# Sculpting a minibinder for cytochrome b-c1 complex subunit 7

A histidine, able both to lie against greasy side chains and to form hydrogen bonds, sits among the aromatic residues of a mostly helical site on cytochrome b-c1 complex subunit 7 from the whitefly Bemisia tabaci. This protein is our target, and facing it is a 66-residue, two-helix minibinder. All structures and binding outcomes here come from a model's predictions, and none has been measured experimentally.

Target sequence: MSVAYGRAFGRAPKFSHSLRKWAWSISGFKEYGLYHDDALHVDPIVEKALTRIPEDVRNARNHRIIRATQLSLMQRILPKEEWTTFEDDQKNRYLWKAIHDVVKEIDEENHWDKKY

Starting binder: MSEKELKELVKKLVKYVMKAEKYKKKLFELLKDPDSGASEEELQDLFNQYIYYQRKSVEYFSKIMN

Folding the sequences together gives this model.
Amino acid sequence: MSVAYGRAFGRAPKFSHSLRKWAWSISGFKEYGLYHDDALHVDPIVEKALTRIPEDVRNARNHRIIRATQLSLMQRILPKEEWTTFEDDQKNRYLWKAIHDVVKEIDEENHWDKKY
Amino acid sequence: MSEKELKELVKKLVKYVMKAEKYKKKLFELLKDPDSGASEEELQDLFNQYIYYQRKSVEYFSKIMN
């Protein structure tokens, strides 16, 4: 997943605005105030990308995840006015470029390591 | 992208969202009930199932969004 996401950076979305908005509407994390990038599984690529974003962005991410965890444990959701919107998510892909850069570095390393 | 590929992505997203919700609800029902008798091992298994299906749902969500 992280490799494909990193490679999509800078490219037009594959699917219509309405389909993507529908997918957002059925996602289970907007009620917890999360962005798409907050919900990514922390694999080695994401882990490395997290070291490359500004500290204040990483701290804000940590606060969102901690709040979401607390809400989940209490079996509550945010007030509706605090839900993340589709538009907010589109504007807050804070890991995308960093993930792209990590994938690019891995691809360059594999190129130099290839024999044949 | 083919219409078949889109239909499969949508099907998988819905499936995994529903499965994640199922295991989350089951876990919370047991946690709310002091008389449930659920072992720590049972609770851990339900949590692992919830996390697995949540991760799968995000995977397919991301494929549609990007």

The histidine is the target's H36, which meets F61 and S62 on the binder's second helix. The first helix runs from the target's F15, L19 and W22 to its S72 and Q75. Each variant is made from the running best and compared with it, beginning with the starting design.

## 1. What does F28Y do?

Predicted binding is essentially unchanged, so the starting design stays. On the binder's first helix, F28 touches the target's S72 and Q75. Tyrosine keeps only the Q75 contact, and its added hydroxyl brings no evident benefit here.

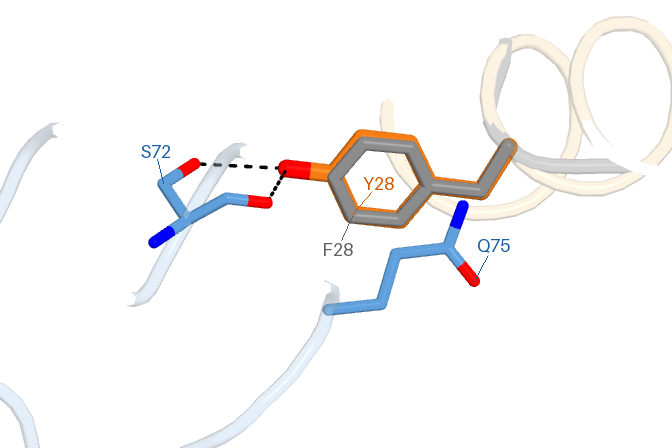
F28Y beside the target's S72 and Q75, with the old side chain in gray, the new one in orange and target residues in blue. Here and below, any dashes link polar atoms that lie close in one sampled model; the text follows the consensus of the predictions, so the two can differ.

## 2. How does Q54F fare?

It leaves predicted binding about the same and is not kept. Q54, on the binder's second helix, has no consistent partner, while phenylalanine reaches the target's A39. An added hydrophobic contact need not be an improvement, perhaps because alanine offers so little surface.

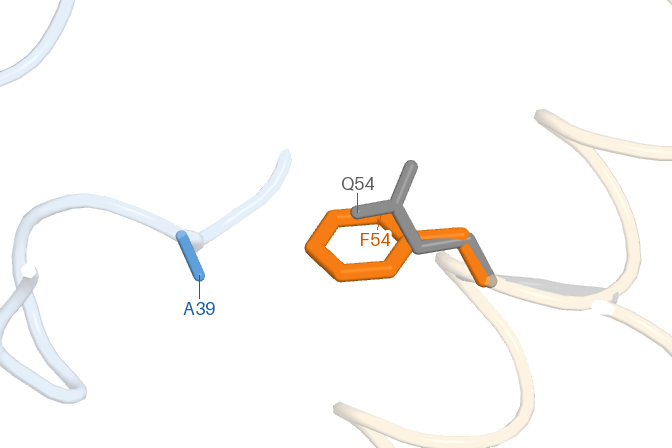
Q54F with the target's A39.

## 3. What about F28N?

The model sees no real difference in binding, and the binder retains F28. Asparagine, like tyrosine, loses the target's S72 but stays against Q75. Since a small amide does about as well, the aromatic ring seems dispensable on this polar patch.

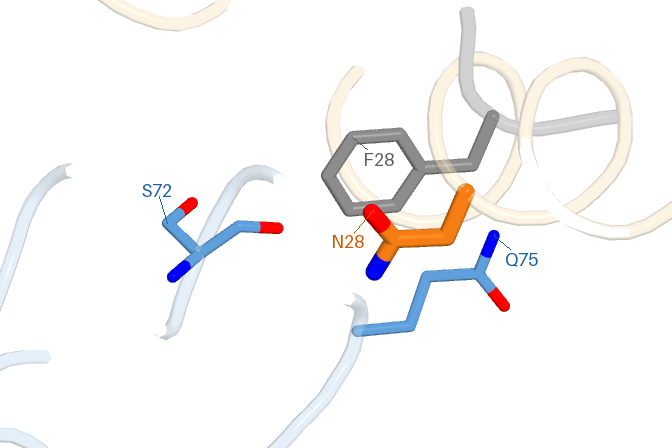
F28N with the target's S72 and Q75.

## 4. What happens with E59N, F61L and I64E together?

Predicted binding is greatly reduced, and the variant is dropped. Beforehand, these second-helix residues all reach the target: E59 meets its M1, I64 its L19, and F61 a pocket formed by A23, W24, S27, F29 and H36. Afterward, the model cannot place the binder reliably. A charge beside the target's L19 is a plausible cause, but this variant cannot separate the substitutions.

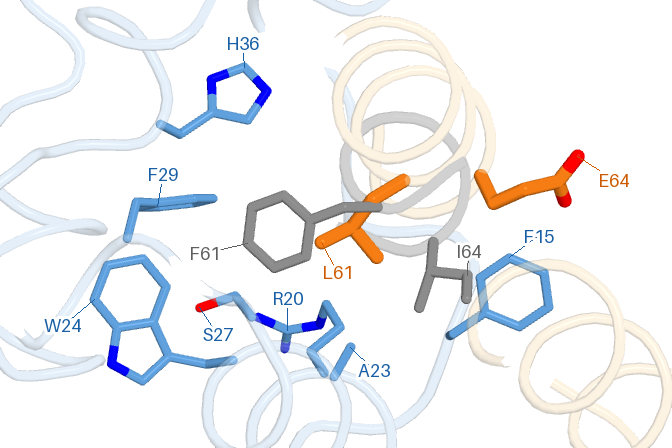
F61L and I64E, overlaid on the earlier design's pose, with target residues including F15, A23, W24, F29 and H36.

## 5. Where does E59D lead?

Predicted binding holds level, so the binder keeps E59. Aspartate carries the same charge on a shorter side chain and still touches the target's M1, suggesting that the extra reach matters little.

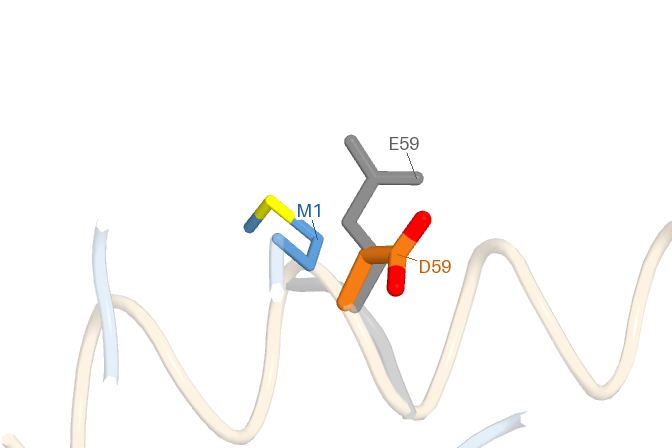
E59D with the target's M1.

## 6. How do F28M, K32G and M65F work out?

This variant is far less likely to bind, by the model, and is set aside. In the running best, the binder's F28 contacts the target's S72 and Q75, K32 hydrogen-bonds to Q75, and M65 rests against the target's R20 and F86. The new arrangement is too uncertain to read. Glycine removes a hydrogen-bonding side chain and can weaken a helix, while phenylalanine is stiffer than methionine, but no single substitution can be blamed from this result.

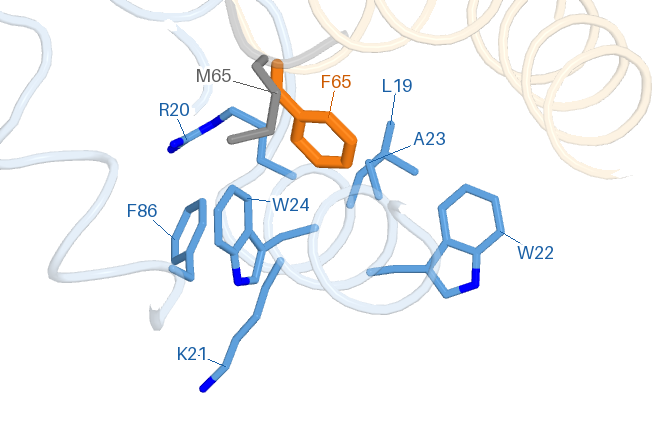
M65F, overlaid on the earlier design's pose, with the target's L19 through W24 and F86.

## 7. What is the effect of S62E?

It is predicted to diminish binding sharply, and the starting design stands. The binder's S62 sits against the target's H36 and hydrogen-bonds to it. With glutamate, the model finds no convincing way to dock the binder. A longer, charged side chain probably cannot reproduce serine's close fit.

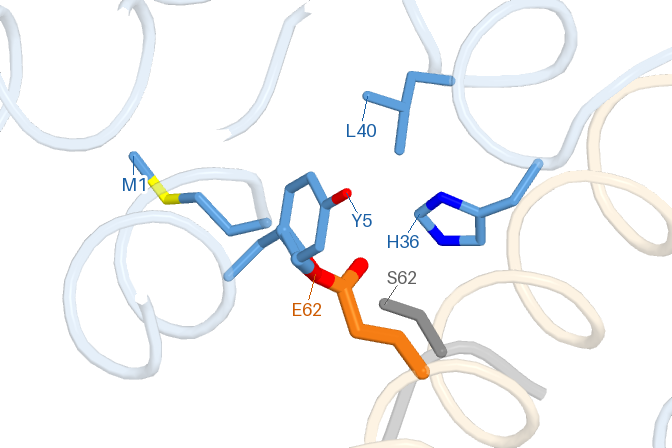
S62E with the target's M1, Y5, H36 and L40.

## 8. What does K63I do?

Predicted binding is improved, and K63I enters the running best. Lysine and isoleucine at this second-helix position both only graze the target's F15, and the binder's M1 loses its contact with the target's K14. The contacts do not explain the gain.

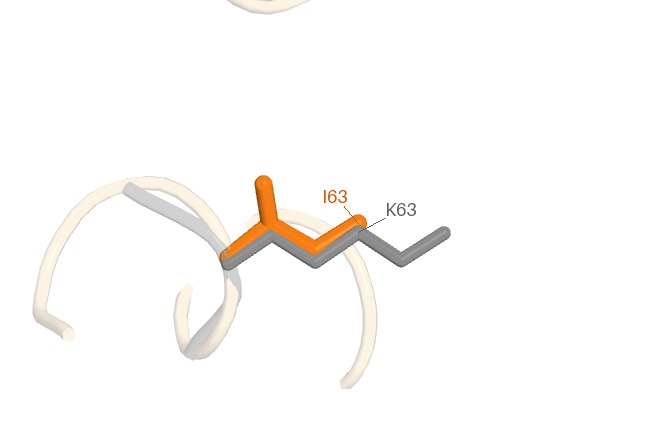
K63I, with no target residue near enough to be drawn.

## 9. How does F61W fare?

It is predicted to diminish binding and is not carried forward. Tryptophan touches the same pocket residues as phenylalanine and adds a hydrogen bond to the backbone of the target's A23. Nearby, the binder's M65 gains the target's A23 and W24, and its N66 gains a hydrogen bond to H36.

Farther away, the binder's L13 and F28 part from the target's A23 and L73, respectively, and its R55 loses a hydrogen bond to the target's H41. The larger ring may fit only by shifting the rest of the binder.

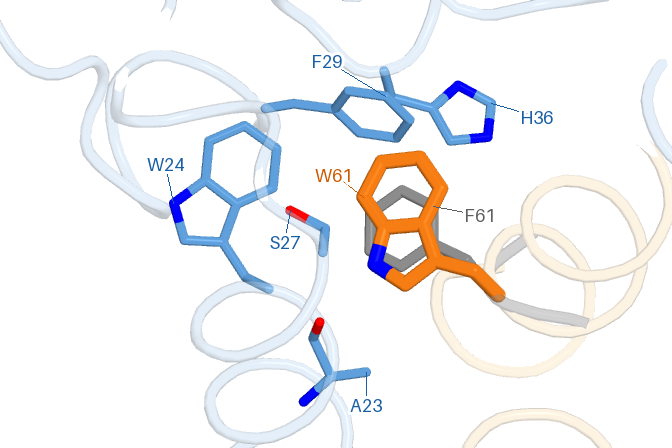
F61W with the target's A23, W24, S27, F29 and H36.

## 10. What about M65F alone?

Predicted binding falls steeply, so the binder keeps M65. Methionine lies between the target's R20 and F86, whereas phenylalanine leaves the binder without a dependable placement. Both are hydrophobic, so shape and flexibility are the likely issue. This substitution could have been enough to sink variant 6, though that does not clear its companions.

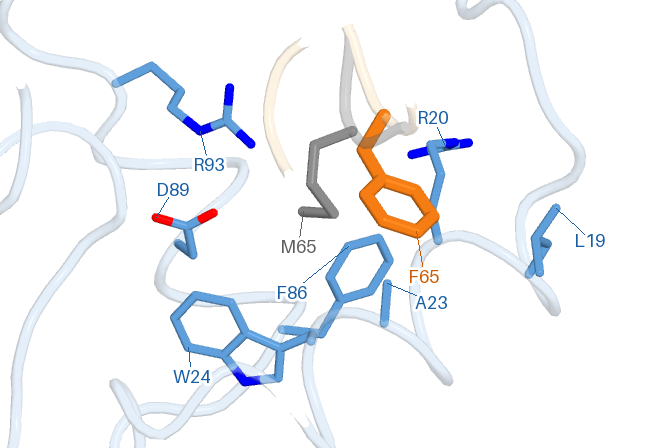
M65F with target residues including R20, A23, W24 and F86.

## 11. What happens with V10F, I64M and N66W together?

They are predicted to diminish binding greatly, and none is kept. In the running best, the binder's V10 touches the target's W22, and I64 touches its L19, R20 and A23. The binder's final residue, N66, lies against the target's Y5 and W96 and hydrogen-bonds to R93.

The variant's modelled position is too doubtful to yield contacts. The new rings may crowd the interface, and tryptophan lacks asparagine's side-chain oxygen for accepting hydrogen bonds, but the individual effects are unknown.

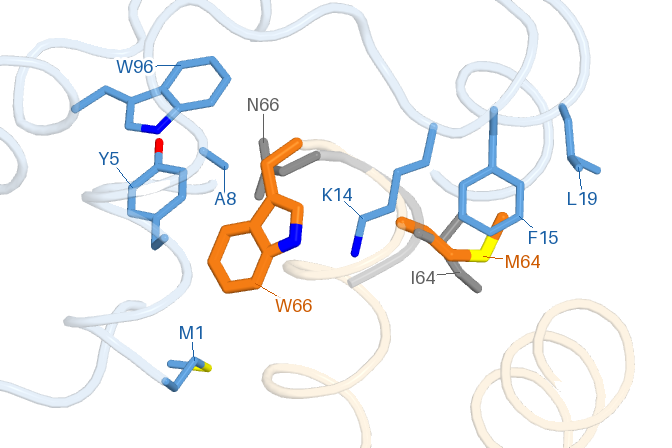
N66W and I64M with target residues including Y5, F15, L19 and W96.

## 12. What about F61L alone?

It is predicted to boost binding and joins K63I in the running best. Leucine keeps the target's A23, S27, F29 and H36 but lets go of W24, while the binder's M65 trades the target's R20 for W24. A smaller residue may let its neighbors settle better, which would also fit tryptophan's poorer showing.

Suspicion in variant 4 now shifts toward E59N, I64E or the combination, although that variant also lacked K63I.

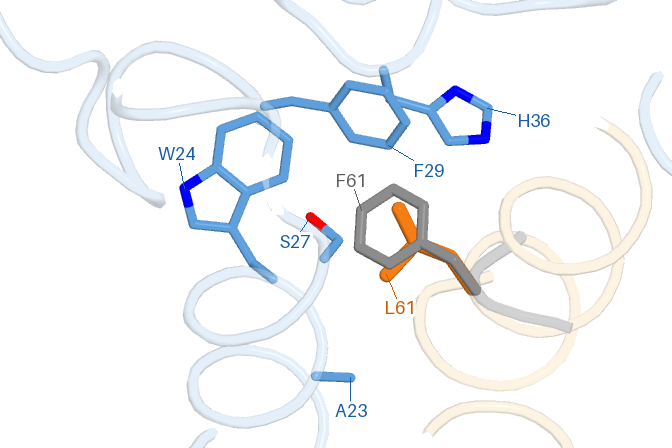
F61L with the target's A23, W24, S27, F29 and H36.

## 13. How do F28Y, F47H and L61M work out?

The variant is more likely to bind, by the model, and all three substitutions are carried forward. The binder's Y28 hydrogen-bonds to the target's S72 and touches Q75 in place of L73. Its M61 regains the target's W24 and gives up A23, while position 47, on the second helix, has no steady partner before or after. Elsewhere, the binder's L13 reaches the target's W22, and its N66 hydrogen-bonds to H36.

Flexible methionine may suit the pocket, but the credit belongs to the set. F28Y alone made no clear difference in the starting design.

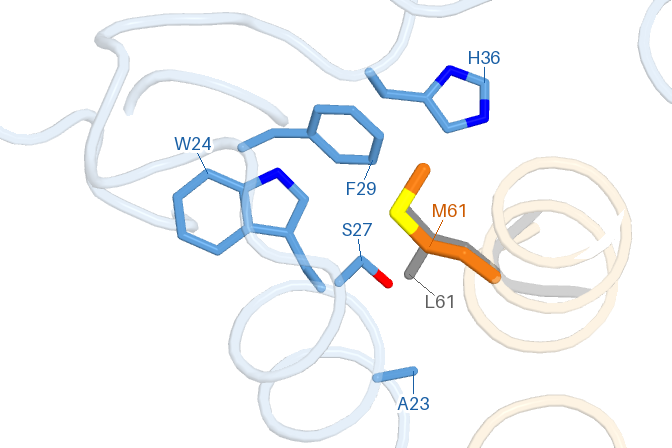
L61M with the target's A23, W24, S27, F29 and H36.

## 14. What is the effect of L13H?

Predicted binding is much reduced, and the running best is retained. On the binder's first helix, L13 nestles against the target's W22, A23 and I26. With histidine, the model cannot settle on a bound arrangement, probably because a polar ring is costly to bury on this hydrophobic patch.

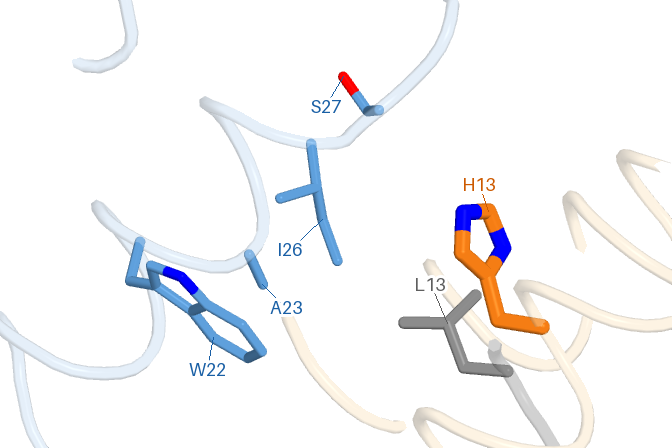
L13H with the target's W22, A23, I26 and S27.

## 15. Where does E21K lead?

It is predicted to boost binding and becomes part of the running best. Neither glutamate nor lysine at this first-helix position consistently touches the target, so contacts offer no explanation. The charge reversal might act through longer-range electrostatics or the binder's own stability.

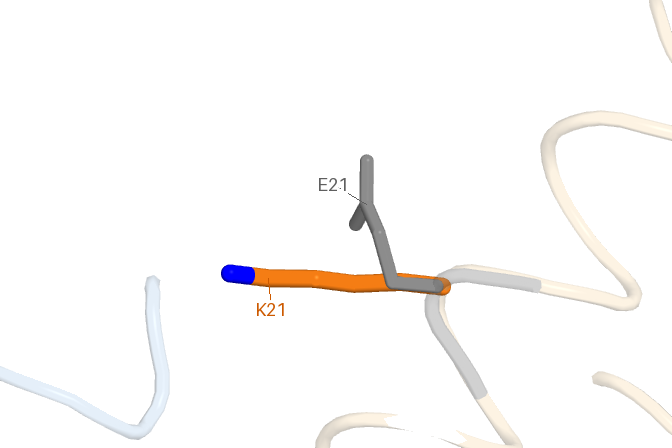
E21K, with no target residue close enough to appear.

## 16. What does S62I do?

Predicted binding is reduced, so the binder keeps S62. Isoleucine still touches the target's H36 and extends to its M1, Y5 and L40, but the hydrogen bond is gone. The binder's I63 and M65 gain the target's M1 and H36, respectively, while its V58 loses L40. Together with S62E, this suggests that a small hydrogen-bonding residue is worth more here than broader contact.

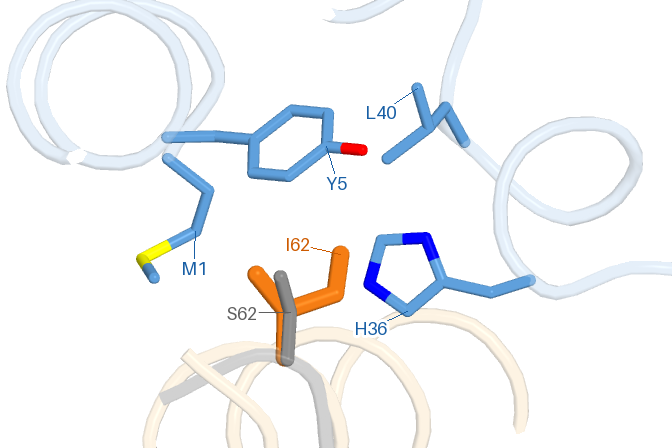
S62I with the target's M1, Y5, H36 and L40.

## The resulting design

The best design overall is variant 15, which is far more likely to bind than the starting design, by the model, and has a confidently predicted interface. It carries E21K, F28Y, F47H, F61M (by way of leucine) and K63I.

Final binder: MSEKELKELVKKLVKYVMKAKKYKKKLYELLKDPDSGASEEELQDLHNQYIYYQRKSVEYMSIIMN

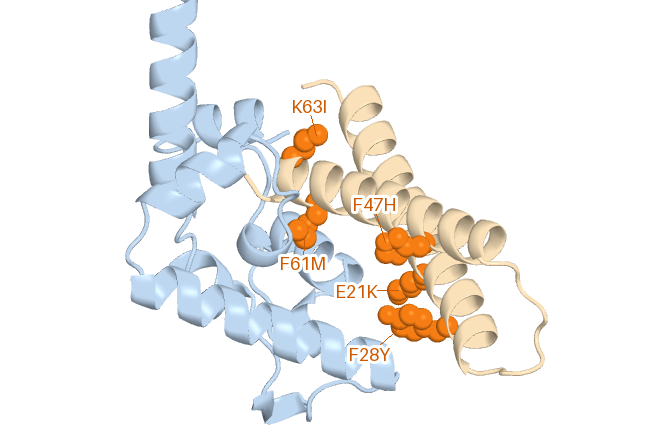
The whole final complex, with the target in pale blue, the binder in pale orange and side chains that differ from the start as orange spheres.

## What this target wants from a binder

The predictions favor a snug fit at the end of the binder's second helix. Position 61 does best with a medium-sized hydrophobic side chain, leucine or methionine, in the pocket by the target's S27, F29 and H36. Position 62 favors serine, hydrogen-bonded to H36, and position 65 favors flexible methionine against the target's W24 and F86.

The target's F15, L19, W22, A23 and I26 form a hydrophobic surface, covered in the model by the binder's L6, L9, V10, L13, V14 and I64. Only L13 is tested alone, and it strongly prefers leucine to histidine. The final model also has hydrogen bonds from the binder's K24, Y28 and K32 to the target's Y32, S72 and Q75, from its R55 to the target's H41, and from its N66 to the target's H36 and R93, though their separate worth is unknown.

Binder positions 28, 54 and 59 tolerate the single substitutions tried, and K21 and I63 are favored for reasons the contacts do not reveal. The predictions argue against histidine at 13, tryptophan at 61, glutamate or isoleucine at 62 and phenylalanine at 65, and more generally against adding bulk just to gain contacts.